Client: The target is a GNAT family acetyltransferase from Anaerofustis: MYETNIINLNELNEEKKTEAVKIFTKGFKNTLTFADEDEALKLFLLSFDFKMMYVYIKDDEVLGVLGVSTLKNRVYDFKEDVCRQIFKRKGKFIYKQLRMSTDNIPIKNEEQIYIELLTTCENHRNKGIAGKLLDFTYDMKGYEECHLEVLSKNVNAHRLYKKLGFEEYKKSFNFFTFIQGLGSPIFMKKTK

The starting minibinder is: NLKDALIELLEKMKKAKKNGKKLSRKELQIAIALIQKVIDDDDDDDDELLDEVMELIFEYIRQ

Structure prediction before any mutation:
């Protein structure tokens, strides 16, 4: 059966793009502590490549957001001038923090796709939205491996990814998530 | 004053780098807190010094 609820965000209007980015900033609130809600929204509206993003939509409501990257096409495009405009004198520091957290993706070739972000609304009764977005990514043509990152303290997501067939292959350190009390990156992959 | 503290931090970090010594995570947290206080003081006179300290902090974090 074709999953008709998953749509490329670039095909949707500006109101839906804004709705998706709001879901992202709420889902990643604990990581985005350097910004208030309005600052985070402005930053990511200007920093996402929407061609690399997908949403799960039901009854005209965005319920889940997925962003993917490959070696050639990244979902994030942070620019220092945007950061300086939004955050003023803090902008250069925040830009470097964002780049440090996102520049080193774990994939190494064009047969690998990386899940940069995945978040869903709290409606557990519409269950498996995260699983559907993960399956959607895994099923994308042209890739042999699907990679993702989970922070070590996010035990529920880690358990879900293991249940879905992802296997750990690398643990790393991120200074900012560590001092935020969110743990360190665990990289996982699912091979076809 | 905050500028003198920032100069002191810069010299400490330069010396540690020359000697191949790493800064602890706690030292880096303290350095970042000082940078935030300098930024909050809203004195643009420190911007070049601030940039130099920032570059060194991120070099240490990447190690």
């Amino acid at each position: 059966m074709y999953e008709t609820n998953i749509i490329n965000l670039n095909e949707l209007n500006e109101e839906k793009k804004t709705e998706a980015v709001k879901i992202f900033t709420k889902g990643f609130k604990n990581t985005l502590t350097f910004a208030d809600e309005d600052e985070a929204l402005k930053l990511f509206l200007l920093s996402f490549d929407f061609k690399m993003m997908y949403v799960y939509i039901k009854d005209d409501e965005v319920l889940g957001v997925l962003g993917v990257s490959t070696l050639k096409n990244r979902v994030y495009d942070f620019k220092e001038d945007v950061c300086r405009q939004i955050f003023k004198r803090k902008g250069k520091f925040i830009y470097k923090q964002l780049r440090m957290s996102t520049d080193n993706i774990p994939i190494k070739n064009e047969e690998q796709i990386y899940i940069e972000l995945l978040t869903t609304c709290e409606n557990h009764r519409n269950k498996g939205i995260a699983g559907k977005l993960l399956d959607f990514t895994y099923d994308m043509k042209g890739y042999e491996e699907c990679h993702l990152e989970v922070l070590s303290k996010n035990v529920n997501a880690h358990r879900l990814y293991k249940k879905l067939g992802f296997e750990e292959y690398k643990k790393s350190f991120n200074f900012f998530t560590f001092i935020q009390g969110l743990g360190s990156p665990i990289f996982m992959k699912k091979t076809k | 004053n905050l500028k003198d503290a920032l100069i002191e931090l810069l010299e400490k970090m330069k010396k540690a780098k020359k000697n191949g010594k790493k800064l602890s995570r706690k030292e880096l947290q303290i350095a970042i807190a000082l940078i935030q206080k300098v930024i909050d003081d809203d004195d643009d006179d420190d911007d070049e010094l601030l940039d130099e300290v920032m570059e060194l902090i991120f070099e240490y974090i990447r190690q």

Where do they meet?

Consultant: The binder's second and third helices and their acidic connecting loop cover a mostly helical site. There the target offers hydrophobic F93, M100, F173, F175, F176 and I179, alongside positively charged R89, K90, K92 and K96. Every structure and binding verdict here is a prediction from a modeled interface, not a measurement.

Client: In the first trial, does I61V make the binder stick better?

Consultant: I61, in the binder's third helix, rests against the target's M100, F175 and F176. Predicted binding gets worse, and no reliable bound arrangement emerges. Valine is one carbon shorter and may not reach those residues well.

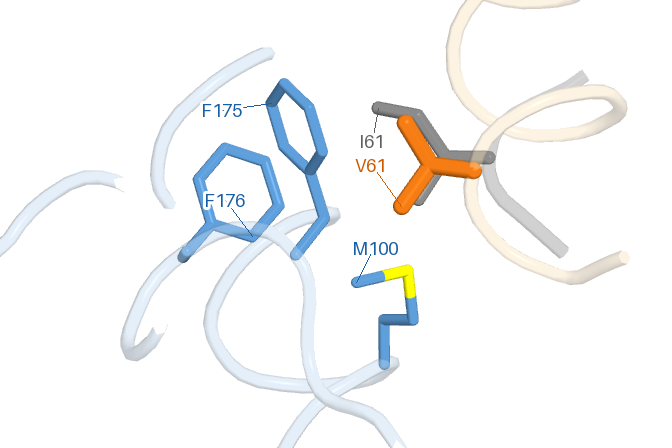
I61V beside target M100, F175 and F176, with the old side chain gray, the new one orange and target residues blue. In every panel, a dashed line is a polar contact in that particular model; the description keeps to bonds found in a majority of the models.

Client: Tell me if I61L, at that same hydrophobic contact, compromises binding.

Consultant: It doesn't; it strengthens predicted binding and becomes the baseline. Leucine keeps all three partners, while binder I32 gains target F176 and binder I35 gains F93. The same bulk, branched farther from the backbone, probably seats the helices better.

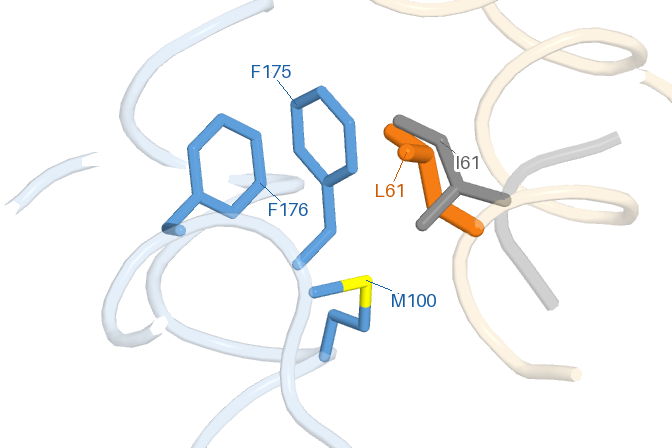
I61L beside target M100, F175 and F176.

Client: What does M54K do to affinity?

Consultant: M54, in the third helix, lies against target K92 and F93. The mutation sharply reduces predicted affinity, leaving no dependable pose. It likely trades useful nonpolar packing for repulsion between lysines.

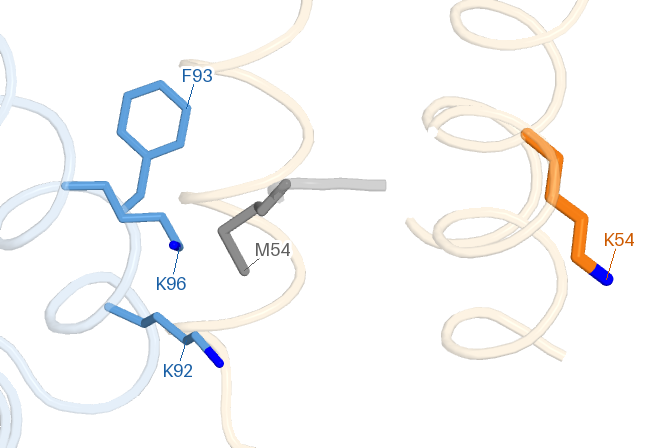
M54K laid onto the baseline's pose, with target K92, F93 and K96.

Client: Is the interaction likely to be reinforced by D47Q?

Consultant: D47, early in the third helix, forms a salt bridge with target R89. The interaction is predicted to be badly undermined, and the binder's placement becomes uncertain. Losing the charge pair could contribute.

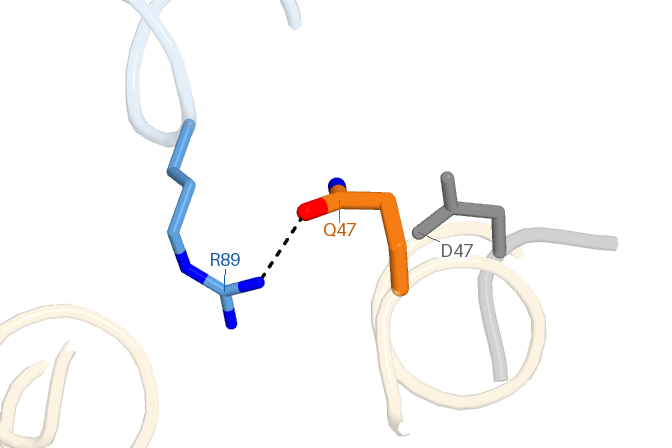
D47Q beside target R89.

Client: Rate I32V together with D47Q as positive, negative or null for affinity.

Consultant: I32, in the second helix, touches target F93, F175 and F176, while D47 pairs with R89. The predicted effect is null, so the baseline stays. V32 loses F176, and Q47 hydrogen-bonds to R89. Binder I39 gains F93, and binder V38 loses its backbone bond to R89. The salt bridge thus seems dispensable in some settings, though the contacts don't explain why valine offsets its loss.

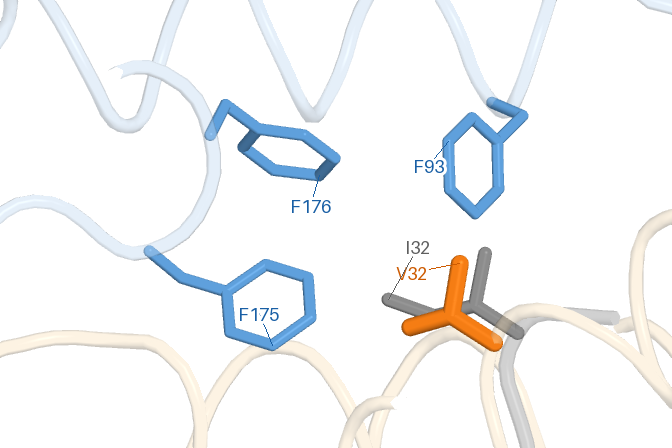
I32V beside target F93, F175 and F176.

Client: How would you describe the impact of F58M?

Consultant: F58, in the third helix, nestles among target F93, K96, Q97, M100 and F176. The predicted impact is strongly negative, with no trustworthy pose. Flexible methionine probably cannot replace the ring's broad packing surface.

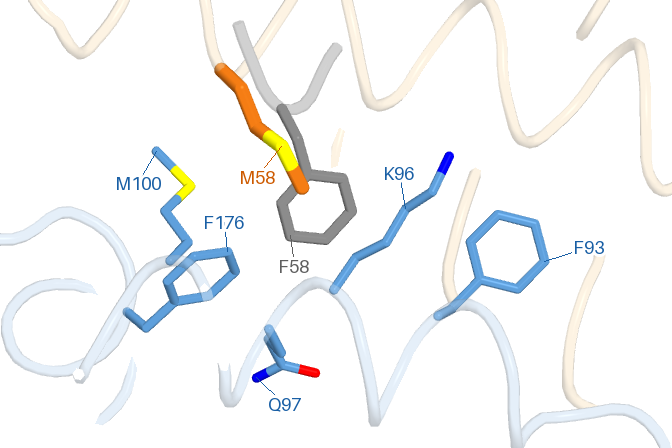
F58M among target F93, K96, Q97, M100 and F176.

Client: Does I39L make the binder stick better?

Consultant: I39, late in the second helix, leans on target R89 and K90, and its backbone hydrogen-bonds to R89. Predicted binding improves, making this the baseline. L39 loses that bond but packs against both residues and reaches F93. Binder D40 gains a salt bridge to K90, while D44 loses one to R89. Leucine's shape seems better suited to spanning the charged and aromatic patches.

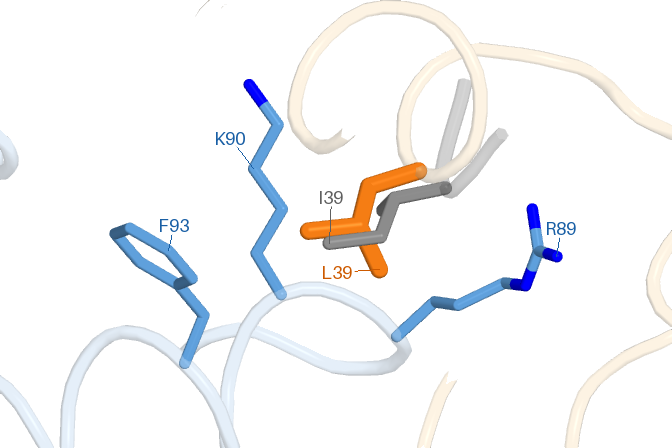
I39L beside target R89, K90 and F93.

Client: Tell me if D41S compromises binding.

Consultant: D41, in the binder's loop, hydrogen-bonds to target R89 through its backbone. Predicted binding is intact but no better, so the baseline stays. Serine keeps the bond, which presumably needs no particular side chain, though binder I32 slips off F93.

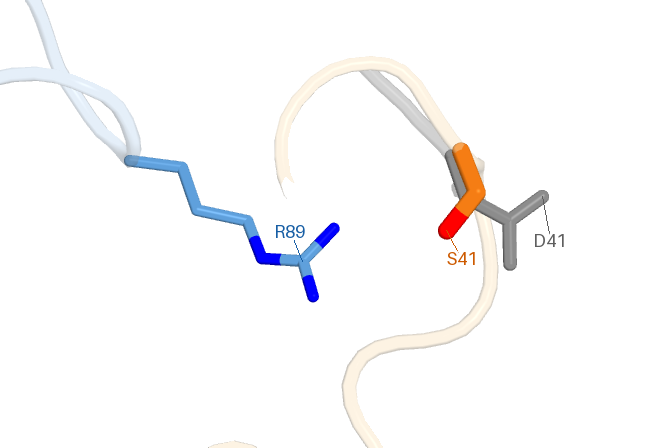
D41S beside target R89.

Client: What do L28K and D40N together do to affinity?

Consultant: Both sit in the second helix, L28 against target F175 and D40 in a salt bridge with K90. They leave predicted affinity about the same and aren't kept. K28 still touches F175, and N40 hydrogen-bonds to K90. Binder Q36 picks up packing with F93, and D47 with R89. These contacts may cover for the lost charge pair.

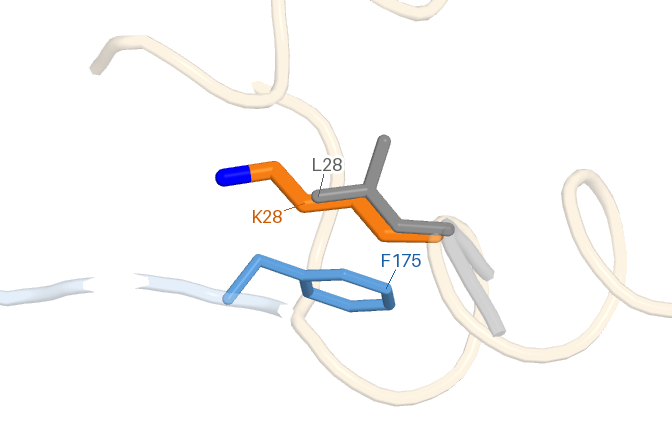
L28K, from the double mutant, beside target F175.

Client: Is the interaction likely to be reinforced by L28K alone, at that F175 contact?

Consultant: No, it is predicted to stay as is, and so does the baseline. Lysine still meets F175, its hydrocarbon stem probably standing in for leucine.

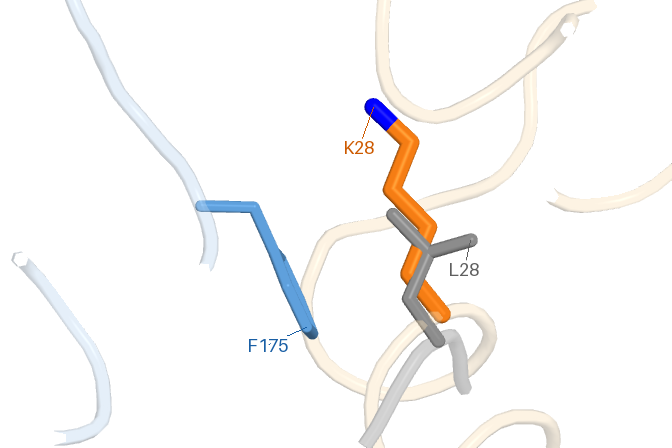
L28K alone beside target F175.

Client: Rate V38D with D40S for affinity.

Consultant: Near the second helix's end, V38's backbone hydrogen-bonds to target R89, and D40 pairs with K90. The prediction is strongly negative. D38 keeps the backbone bond, and both it and binder D46 gain salt bridges to R89, while S40 only grazes K90. Losing valine's nonpolar bulk or the K90 contact might outweigh those gains, but the mutations' effects can't be separated.

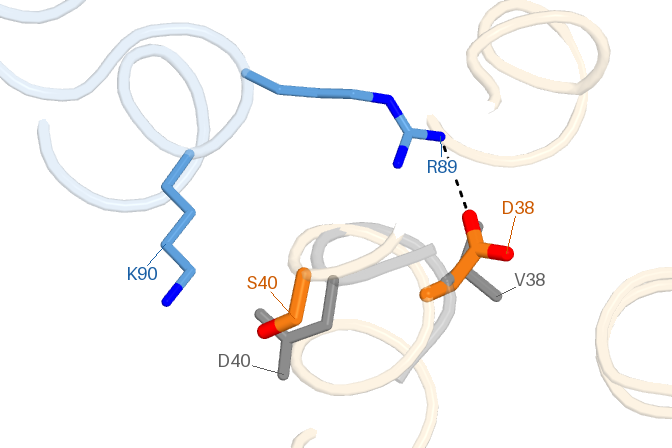
V38D and D40S beside target R89 and K90.

Client: How would you describe the impact of Q29I with M54I?

Consultant: Q29, in the second helix, now only brushes target F175 and I179, while M54 lies against K92 and F93. The predicted impact is positive, and both enter the baseline. I29 packs against F175, and I54 keeps methionine's partners. Binder D51 gains a salt bridge to target R84, and binder E55 packs against K92. Nonpolar side chains plausibly suit both aromatic neighbors, but neither mutation can be credited alone.

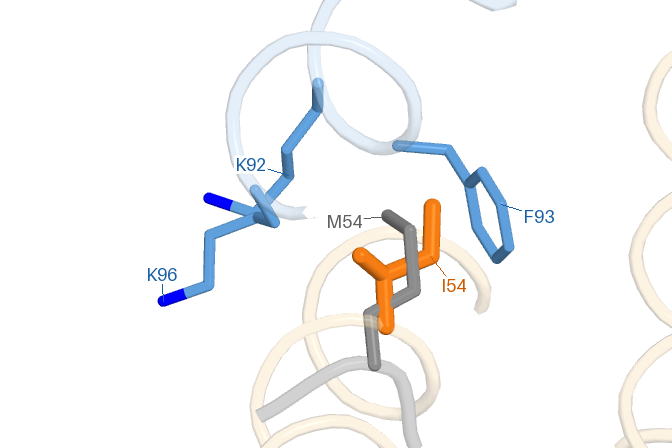
M54I beside target K92, F93 and K96.

Client: Does I32N make the binder stick better?

Consultant: In this baseline, I32 touches only target F93. Predicted binding improves, and the mutation is carried forward. N32 lies against F175 instead, and binder D51 stops packing on K92. The contacts don't explain why a polar residue helps among these rings.

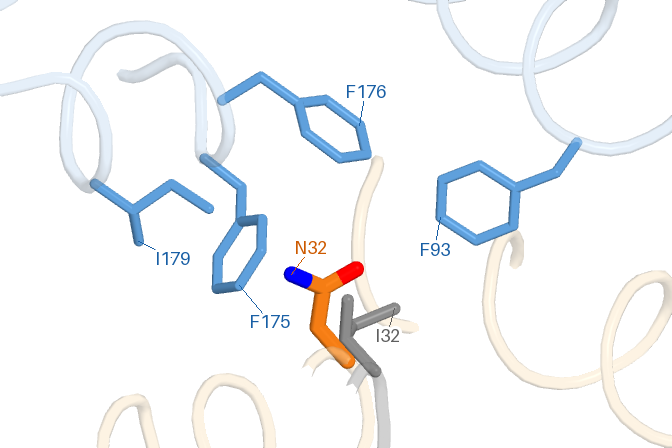
I32N near target F93, F175, F176 and I179.

Client: Tell me if F58A compromises binding.

Consultant: F58 still sits among target F93, K96, Q97, M100 and F176. Predicted binding is severely compromised, and no convincing complex forms. As with methionine, losing the ring probably leaves this spot poorly filled.

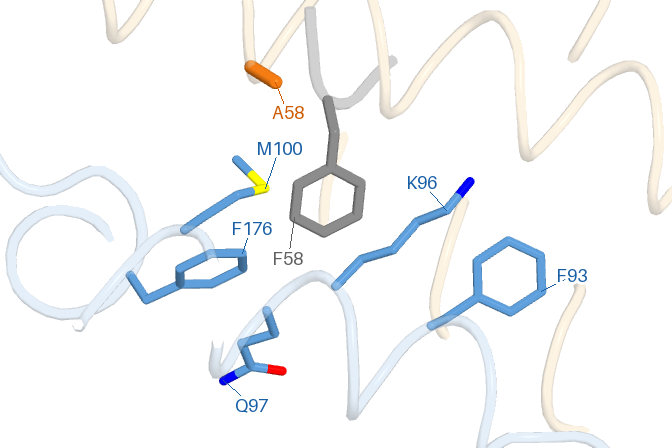
F58A among target F93, K96, Q97, M100 and F176.

Client: What do D44F and E55S together do to affinity?

Consultant: Loop residue D44 hardly reaches target R89, while E55, in the third helix, packs and forms salt bridges with K92 and K96. Predicted affinity is essentially unchanged, so neither is kept. F44 makes a backbone hydrogen bond to R89 as binder D43 loses its own, and S55 hydrogen-bonds to K92. Those salt bridges may matter little, unless F44 compensates.

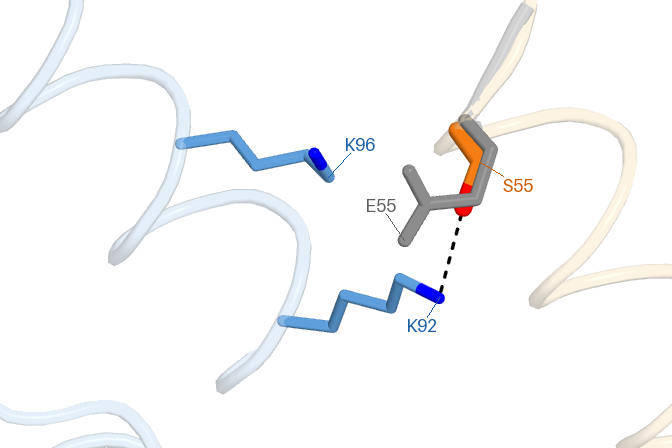
E55S beside target K92 and K96.

Client: Which design comes out best overall?

Consultant: The one carrying Q29I, I32N, I39L, M54I and I61L. It has a confidently modeled interface and far better predicted binding than the start.

Its sequence is: NLKDALIELLEKMKKAKKNGKKLSRKELIIANALIQKVLDDDDDDDDELLDEVIELIFEYLRQ

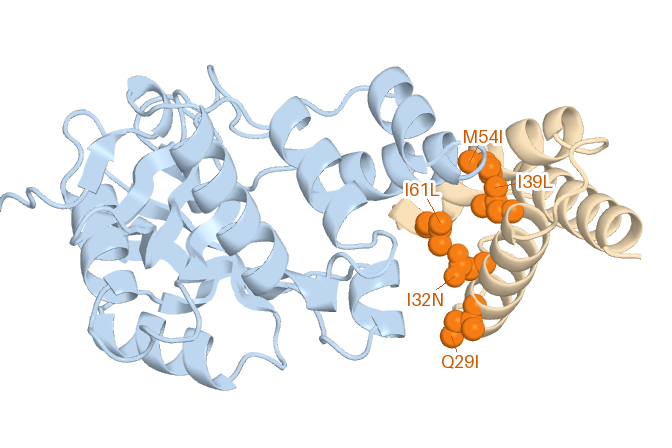
The final complex, with the target pale blue, the binder pale orange and side chains that differ from the start as orange spheres.

Client: So what does this target want from a binder?

Consultant: The predictions favor well-shaped hydrophobic packing bordered by acidic residues. Binder position 58 needs its phenylalanine ring among target F93, M100 and F176. Leucine suits 61, against F175 and F176, and 39, spanning R89, K90 and F93. Isoleucines at 29 and 54 help as a pair, and asparagine is favored at 32. Position 28 tolerates lysine, and 41 serine.

Along the target's positive edge, the best design pairs D40 with K90, D47 with R89, and E55 with K92 and K96, though each acid can be replaced in some combination. The predictions argue against shrinking 58 or 61, putting lysine at 54, making D47Q alone, or combining V38D with D40S. Extra salt bridges do not guarantee better predicted binding.